# Mutating an antibody Fv against an avian histidine–tRNA ligase

The target was a cytoplasmic-like histidine–tRNA ligase from birds (Neognathae), possibly just one domain of the enzyme.

Target sequence: MSCVFPRGRSLPPARLSPQAAGEKVRATETEVLVATPQKHLLTARLKLISELWDAGIKAEMLYKKDPKLLKQLQYCEDTGIPLAAIVGEQELTDGVVKLRDVATREEVDIPREKLVAEIRRRLAP

Starting Fv: VH: QVQLVQSGAEVKKPGASVKVSCKASGYTSTSLDIHWVRQAPGQGLEWMGYINILRGKTKYNEKFRGKATMTSDTSASTAYMELSSLRSDDTAVYYCARKQTGTLVLLYWGQGTTVTVSS VL: DIVMTQSPSTLSASVGDRVTITCKASQDIDDDLAWYQQKPGKAPKLLISDADELESGVPSRFSGSGSGTEFTLTISSLQPDDFATYFCQQSRNLPLTFGQGTKLEIK

In silico complex, binder last:
Amino acid sequence: MSCVFPRGRSLPPARLSPQAAGEKVRATETEVLVATPQKHLLTARLKLISELWDAGIKAEMLYKKDPKLLKQLQYCEDTGIPLAAIVGEQELTDGVVKLRDVATREEVDIPREKLVAEIRRRLAP
Amino acid sequence: QVQLVQSGAEVKKPGASVKVSCKASGYTSTSLDIHWVRQAPGQGLEWMGYINILRGKTKYNEKFRGKATMTSDTSASTAYMELSSLRSDDTAVYYCARKQTGTLVLLYWGQGTTVTVSS
Amino acid sequence: DIVMTQSPSTLSASVGDRVTITCKASQDIDDDLAWYQQKPGKAPKLLISDADELESGVPSRFSGSGSGTEFTLTISSLQPDDFATYFCQQSRNLPLTFGQGTKLEIK
């Protein structure tokens, strides 16, 4: 499956519900992975992903085990997720989100209040 | 290859000031957070604070508030740290470092700048 | 501030020995702990992040363990290149704080 930009949906057309499939369909439709590598920042992670969902952005986060950021970025590469929104203790203090383009590995500080607009701009065809 | 290259060693008299530079190169990111760490001779490492080069935002370790002033030049991808009212106990090696994104682990380090304060 | 306490301050060992350096945090830091190696005249070099994750290019004889408040760095078979000072650092909260260091001397 590719959720490459330009995106391809390569996968079984018979699947009707991403959650029901429980596999790559959800990840291949996902536009942004939200990551807070430090475990104690769960509340901040939930606030961020909720803001993206409220804006209609297909965002995902990994709950269990809190995998290391490098492994999460590899997961984005493997599943075709184009963007990662990364927040740690310093980013919260600064009021920014580190927005990473998975393909190019470019990272840019985006002020929290401008994040949704920037994500939409990058995902526009 | 991410590289942090610092300005050369400085010898100063008490009461003077010094400005150390740290130039970042070798990557495609426009988001640069530079941390400063000092190490007095024969001693351990002390975190001094950080600056975001692009936005100029800073946070200081309270121990160094008033002693250190961090600034940046976005167009040059360079962070600066100025130490004022130097005393002999400011003699140290001053490192710049860049953290791993999303964590507070210091991944890339500059070569260090030795500042010697002597009468 | 989270206080980091290392032991021992100095450790003498022979090539081939297994050595262990310990680090205690004054409060629970989960696995937010990094280990650095520093050779004379050089900047610290990151060895381990998140208590047990080896950085790329670091020899497999280095390993880290622990969580909460107690952590260890182990070198399974000491090599001449391992002569250095080692620091732990909590990576959980600002201000960042370091252990006072352990000087590893090779006989």
């Amino acid at each position: 499956m590719s959720c490459v930009f330009p995106r391809g949906r390569s996968l079984p057309p018979a699947r009707l519900s991403p959650q029901a499939a429980g596999e790559k369909v959800r990840a291949t439709e996902t536009e942004v992975l939200v990551a807070t590598p430090q475990k104690h920042l769960l509340t901040a992670r939930l606030k961020l992903i909720s803001e993206l969902w409220d804006a209609g952005i297909k965002a995902e986060m990994l709950y269990k085990k809190d995998p290391k950021l490098l492994k999460q970025l590899q997961y984005c590469e493997d599943t075709g997720i184009p963007l990662a929104a990364i927040v740690g203790e310093q980013e919260l203090t600064d009021g920014v989100v580190k927005l990473r383009d998975v393909a190019t590995r470019e990272e840019v500080d985006i002020p929290r209040e401008k994040l949704v607009a920037e994500i939409r701009r990058r995902l526009a065809p | 290859q991410v590289q942090l290259v610092q300005s050369g060693a400085e010898v100063k008299k008490p009461g003077a000031s010094v400005k150390v530079s740290c130039k970042a190169s070798g990557y495609t990111s426009t988001s640069l957070d530079i941390h400063w760490v000092r190490q007095a001779p024969g001693q351990g490492l002390e975190w001094m604070g950080y600056i975001n080069i692009l936005r100029g935002k800073t946070k200081y370790n309270e121990k160094f508030r008033g002693k250190a002033t961090m600034t940046s030049d976005t167009s040059a991808s360079t962070a600066y740290m100025e130490l004022s009212s130097l005393r002999s106990d400011d003699t140290a090696v001053y490192y710049c470092a860049r953290k791993q994104t999303g964590t507070l682990v210091l991944l890339y380090w500059g070569q260090g700048t030795t500042v010697t304060v002597s009468s | 501030d989270i206080v980091m306490t290392q032991s021992p301050s100095t450790l003498s060992a022979s090539v081939g020995d297994r050595v262990t350096i310990t680090c205690k945090a004054s409060q629970d830091i989960d696995d937010d702990l990094a280990w650095y190696q520093q050779k004379p005249g050089k900047a610290p070099k990151l060895l381990i992040s998140d208590a047990d994750e080896l950085e790329s290019g670091v020899p497999s004889r280095f390993s880290g363990s622990g969580s909460g408040t107690e952590f260890t760095l182990t070198i399974s078979s000491l090599q001449p290149d391992d002569f250095a000072t080692y620091f732990c650092q909590q990576s959980r909260n600002l201000p960042l704080t370091f252990g006072q260091g352990t000087k590893l001397e090779i006989k």

The target site combined acidic helical positions (E89, E91 and D94, around Q90), strand residues including I86, K98 and D109, and loops bearing Q38, K39, H40 and K68. Numbering runs sequentially along each chain and follows no antibody scheme.

Every structure here, and every gain, loss or tie, was estimated by computation rather than measured. Each design was built from and compared with the baseline, the best design up to that point.

## Design 1: heavy-chain G102F, light-chain R92Y

Predicted affinity fell with G102F/R92Y. Heavy-chain G102 had lain close to target P37, I86 and G88, while light-chain R92 had rested against target H40. Phenylalanine may have crowded that space, but the mutant could not be placed reliably.

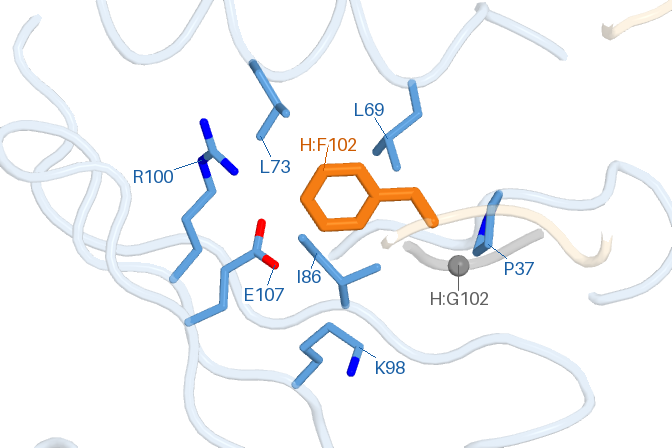
Heavy-chain G102F near target P37, I86 and K98, with the old side chain gray, the new one orange and target residues blue. These views use one predicted model apiece and draw its polar contacts as dashes; the text counts only contacts that most of the models share.

## Design 2: heavy-chain S29R/Y50L, light-chain R92K

S29R/Y50L with R92K came out far behind in the prediction. Heavy-chain Y50 had packed against target Q90 and hydrogen-bonded to D94, a bond that leucine's side chain cannot make. Heavy-chain S29 had only grazed target E107. Without a dependable structure, none of the three mutations could be singled out.

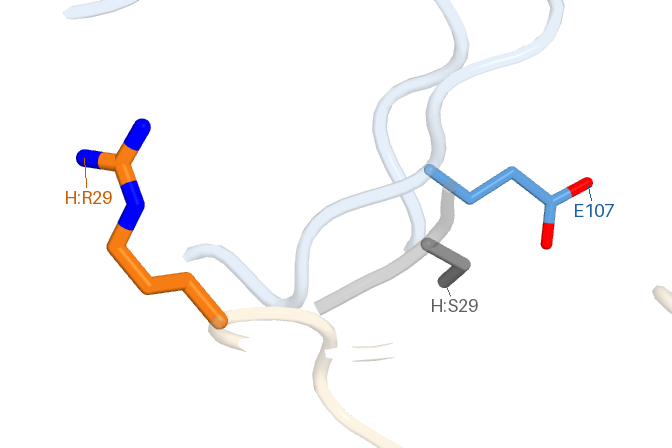
Heavy-chain S29R beside target E107, with the variant overlaid on the baseline pose.

## Design 3: heavy-chain K57I, light-chain S91A

K57I/S91A was predicted to stabilize the complex greatly and became the baseline. Heavy-chain I57 gave up lysine's hydrogen bond to the target D94 backbone but still packed against that residue. Light-chain A91 kept its backbone hydrogen bond to target Q38, which needed no serine hydroxyl. Burying less polar side chains may have been cheaper, although the contacts did not explain so large a gain.

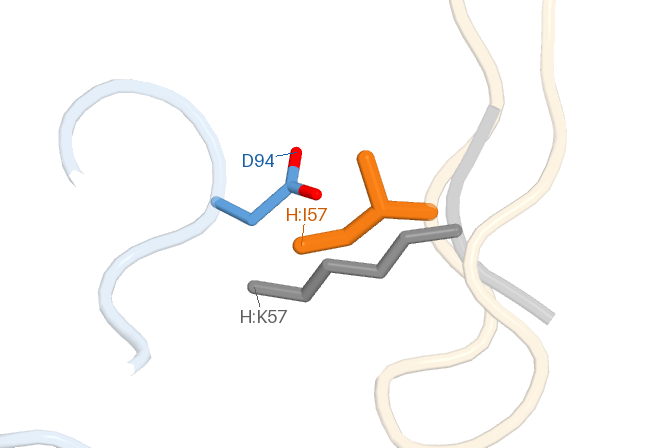
Heavy-chain K57I beside target D94.

## Design 4: heavy-chain T28H/I57Y

Predicted affinity fell sharply with T28H/I57Y. Heavy-chain position 28 merely traded a glancing contact with target E106 for one with R105. Heavy-chain Y57 lost isoleucine's packing against target D94, suggesting that the ring fitted poorly, though it was not tested alone.

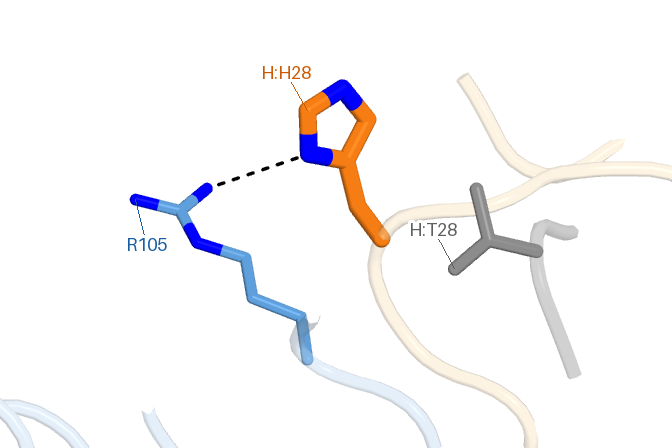
Heavy-chain T28H near target R105, with the old binder overlaid on the new pose.

## Design 5: heavy-chain N52R/I57K, light-chain E53D

N52R/I57K plus E53D was predicted to destabilize the complex severely, and no trustworthy pose emerged. Heavy-chain N52 had hydrogen-bonded to target D94 and D109; arginine suited their charge but may have been too long. The design also restored lysine where heavy-chain I57 had packed, and shortened light-chain E53, then only brushing target K68.

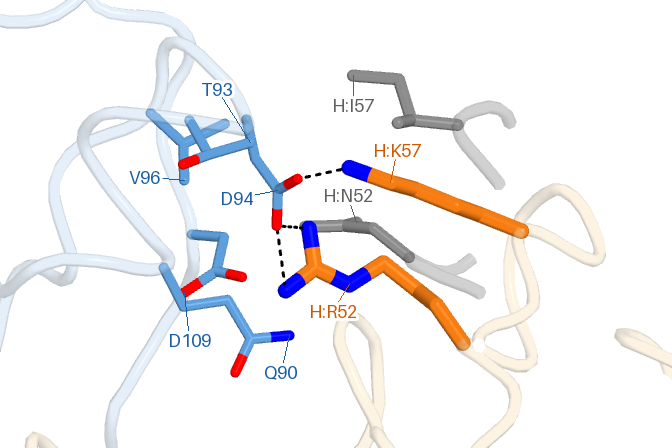
Heavy-chain N52R/I57K near target D94, V96 and D109.

## Design 6: heavy-chain S31D/N52D

The prediction put S31D/N52D far behind. Both original heavy-chain residues had hydrogen-bonded to target D109, with S31 reaching its backbone. Two new carboxylates beside this acidic patch probably caused repulsion, but the mutant's placement was too uncertain to confirm it.

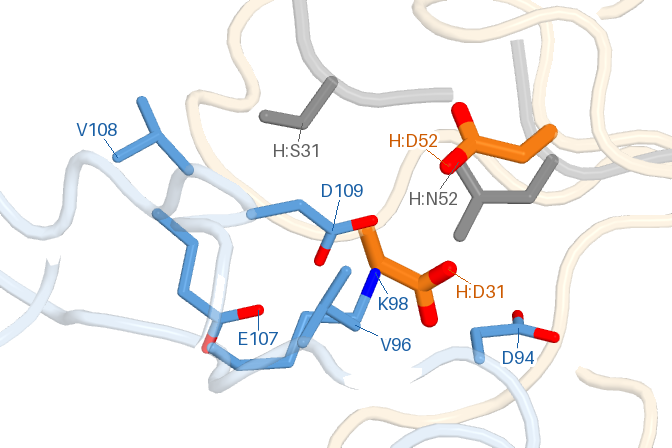
Heavy-chain S31D/N52D overlaid on the baseline pose near target D94, K98 and D109.

## Design 7: heavy-chain N52R/G102L, light-chain R92N

With N52R/G102L and R92N, predicted affinity fell steeply. The mutations replaced heavy-chain N52, which had bridged target D94 and D109, added bulk near target I86, and removed the light-chain arginine that had bonded to target H40. No reliable structure showed which mattered most.

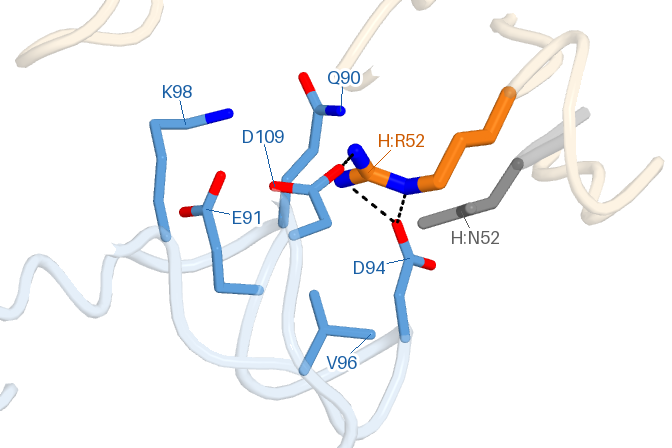
Heavy-chain N52R among target Q90, D94 and D109.

## Design 8: heavy-chain S29R, light-chain D31E/R92S

S29R with D31E/R92S came out behind in the prediction. Heavy-chain R29 exchanged serine's hydrogen bond to the target E107 backbone for a salt bridge with E106. Light-chain E31 kept a salt bridge to target K39 but lost the one to K68, and light-chain S92 bonded to target H40 through its backbone without packing against it. The new ion pair apparently did not repay these losses.

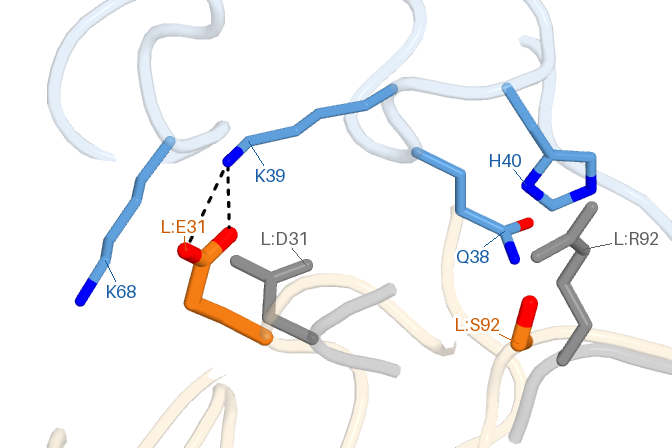
Light-chain D31E/R92S near target Q38, K39, H40 and K68.

## Design 9: heavy-chain K99R/G102A, light-chain L94F

Predicted affinity rose with K99R/G102A and L94F, and all three entered the baseline. Heavy-chain R99 retained the salt bridge to target E91 and added a hydrogen bond to Q90, as arginine's several donors allow. Heavy-chain A102 packed against target I86 and K98, where glycine had offered no side chain. Light-chain F94 lay against target E89 and Q90, whereas leucine had made no lasting contact. Together, these gains seemed to outweigh losses that included the salt bridge from heavy-chain D33 to target K98.

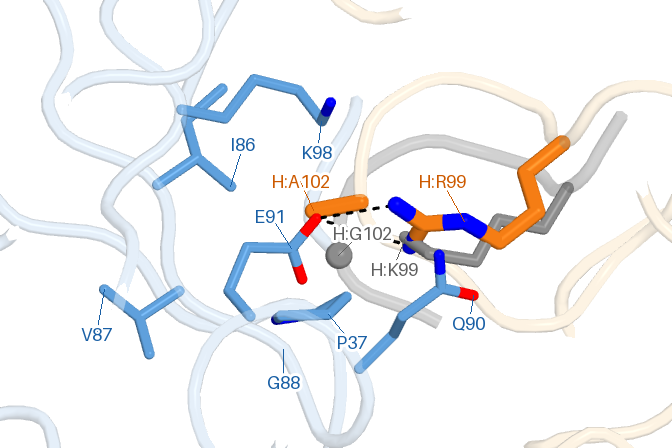
Heavy-chain K99R/G102A with target I86, Q90, E91 and K98.

## Design 10: light-chain D32N/E53D/A91S

D32N/E53D/A91S left predicted affinity about level, so the baseline stood. Light-chain N32 and S91 preserved the packing and backbone bond to target Q38, respectively, and light-chain D53 still paired with target K68. Losing some other contacts with K68 appeared to cost little overall.

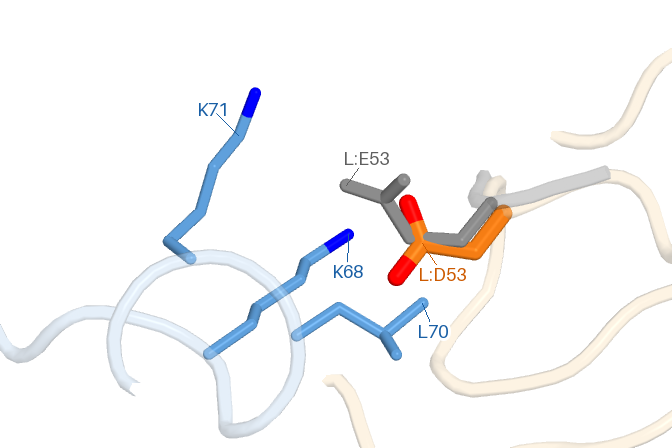
Light-chain E53D near target K68, L70 and K71.

## Design 11: light-chain E53D/R92N

E53D/R92N roughly tied in the prediction and was not kept. Light-chain D53 again held the salt bridge to target K68, but light-chain N92 only skimmed target Q38 and H40. Arginine's contacts there therefore looked dispensable in this baseline.

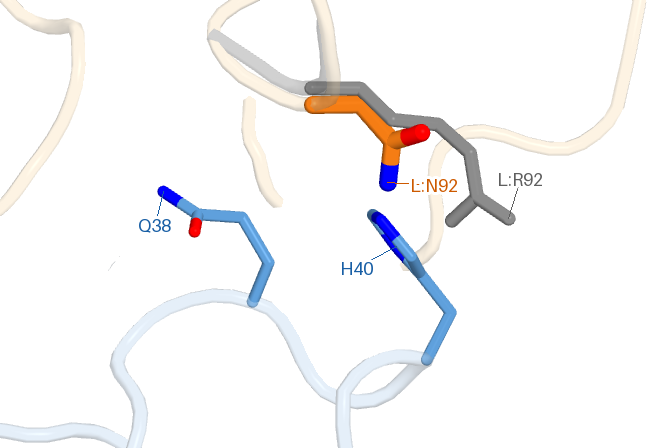
Light-chain R92N beside target Q38 and H40.

## Design 12: heavy-chain R55I, light-chain D50E

Predicted stability was essentially unchanged by R55I/D50E, and the baseline remained. Heavy-chain I55 lost arginine's packing against target V96, while light-chain E50 kept its contacts with target K68 and added a hydrogen bond to the L69 backbone. The effects may have cancelled, or both may have been small.

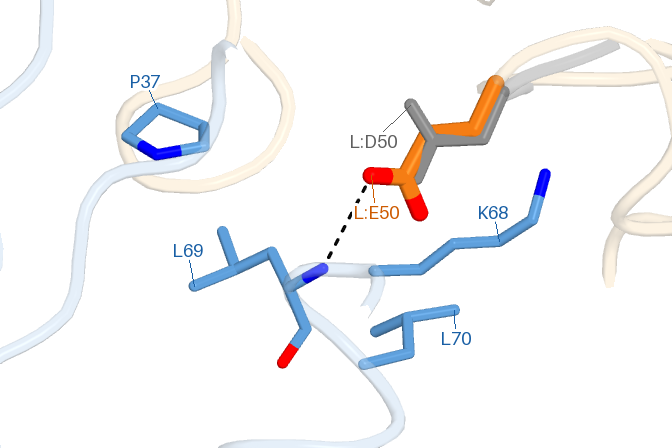
Light-chain D50E near target K68 and L69.

## Design 13: heavy-chain A102F, light-chain R92Y/F94L

A102F with R92Y/F94L was predicted to destabilize the complex greatly. Heavy-chain F102 reached beyond alanine's partners to target L69, L73, R100 and E107. However, light-chain Y92 lost the backbone bond to target Q38, and light-chain L94 lost the packing against target E89 and Q90. The bulky heavy-chain ring may have shifted the interface, or the light-chain losses may simply have dominated.

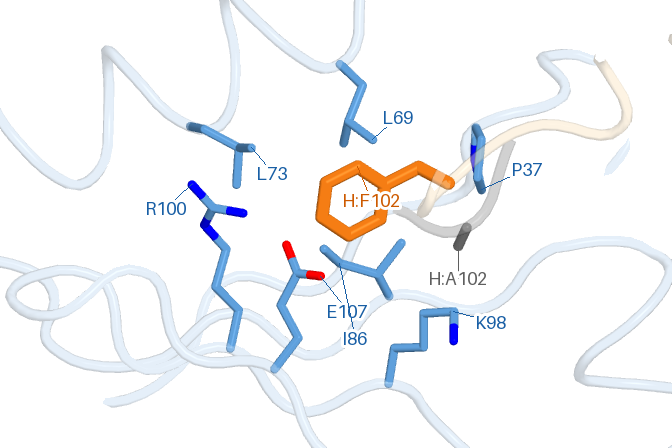
Heavy-chain A102F among target L69, L73, I86 and K98.

## Design 14: light-chain E53D/A91S/F94L

Predicted affinity fell with E53D/A91S/F94L. Light-chain D53 and S91 kept their bonds to target K68 and Q38, but light-chain L94 no longer reached target E89 or Q90. Because the first two mutations had been tolerated alongside D32N in design 10, losing the phenylalanine was the likeliest cause.

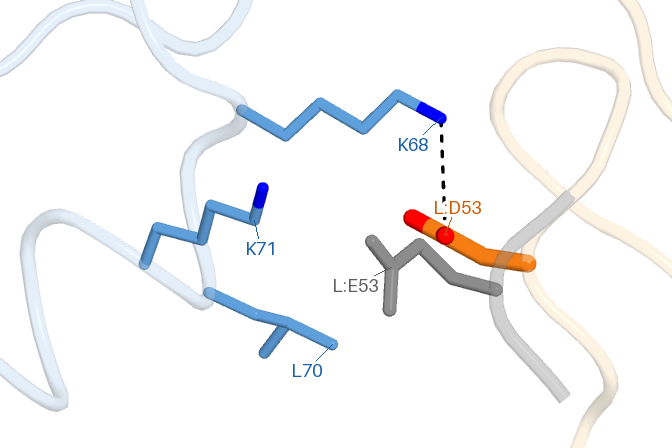
Light-chain E53D alongside target K68, L70 and K71.

## Design 15: heavy-chain T28K/R99N

T28K/R99N landed far behind in the prediction. Heavy-chain K28 stayed at the fringe of target E106 and E107, as threonine had. The short, neutral heavy-chain N99 lost both the salt bridge to target E91 and the hydrogen bond to Q90, which probably explained the fall.

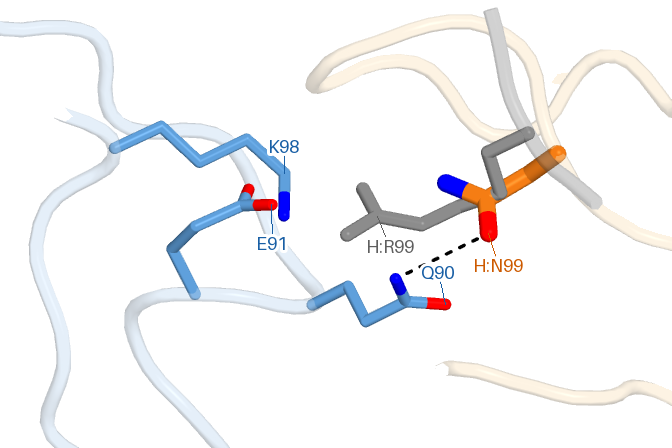
Heavy-chain R99N near target Q90, E91 and K98.

## The resulting Fv

Design 9 was the best overall, far ahead of the start in predicted affinity. It carried heavy-chain K57I/K99R/G102A and light-chain S91A/L94F.

Final Fv: VH: QVQLVQSGAEVKKPGASVKVSCKASGYTSTSLDIHWVRQAPGQGLEWMGYINILRGITKYNEKFRGKATMTSDTSASTAYMELSSLRSDDTAVYYCARRQTATLVLLYWGQGTTVTVSS VL: DIVMTQSPSTLSASVGDRVTITCKASQDIDDDLAWYQQKPGKAPKLLISDADELESGVPSRFSGSGSGTEFTLTISSLQPDDFATYFCQQARNFPLTFGQGTKLEIK

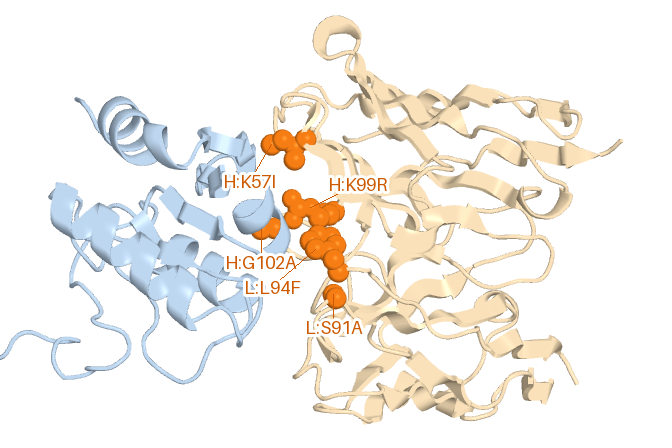
The final complex, with the target pale blue, the binder pale orange and side chains that differ from the start as orange spheres.

## What this target wants

Since mutations always came in groups, preferences at single positions remain inferences. The predictions favored surrounding target Q90 with hydrogen bonds from heavy-chain D33, H35 and R99, the last also pairing with target E91, and with aromatic packing from heavy-chain Y50 and light-chain F94. They also favored a small nonpolar residue at heavy-chain 102 and a branched aliphatic one at heavy-chain 57. Acidic light-chain residues complemented target K68, with either aspartate or glutamate serving at light-chain 53.

The predictions disfavored designs that put bulk at heavy-chain 102, replaced heavy-chain Y50 or N52, brought new acids near target D94 and D109, or gave up the long cation at heavy-chain 99 or the ring at light-chain 94.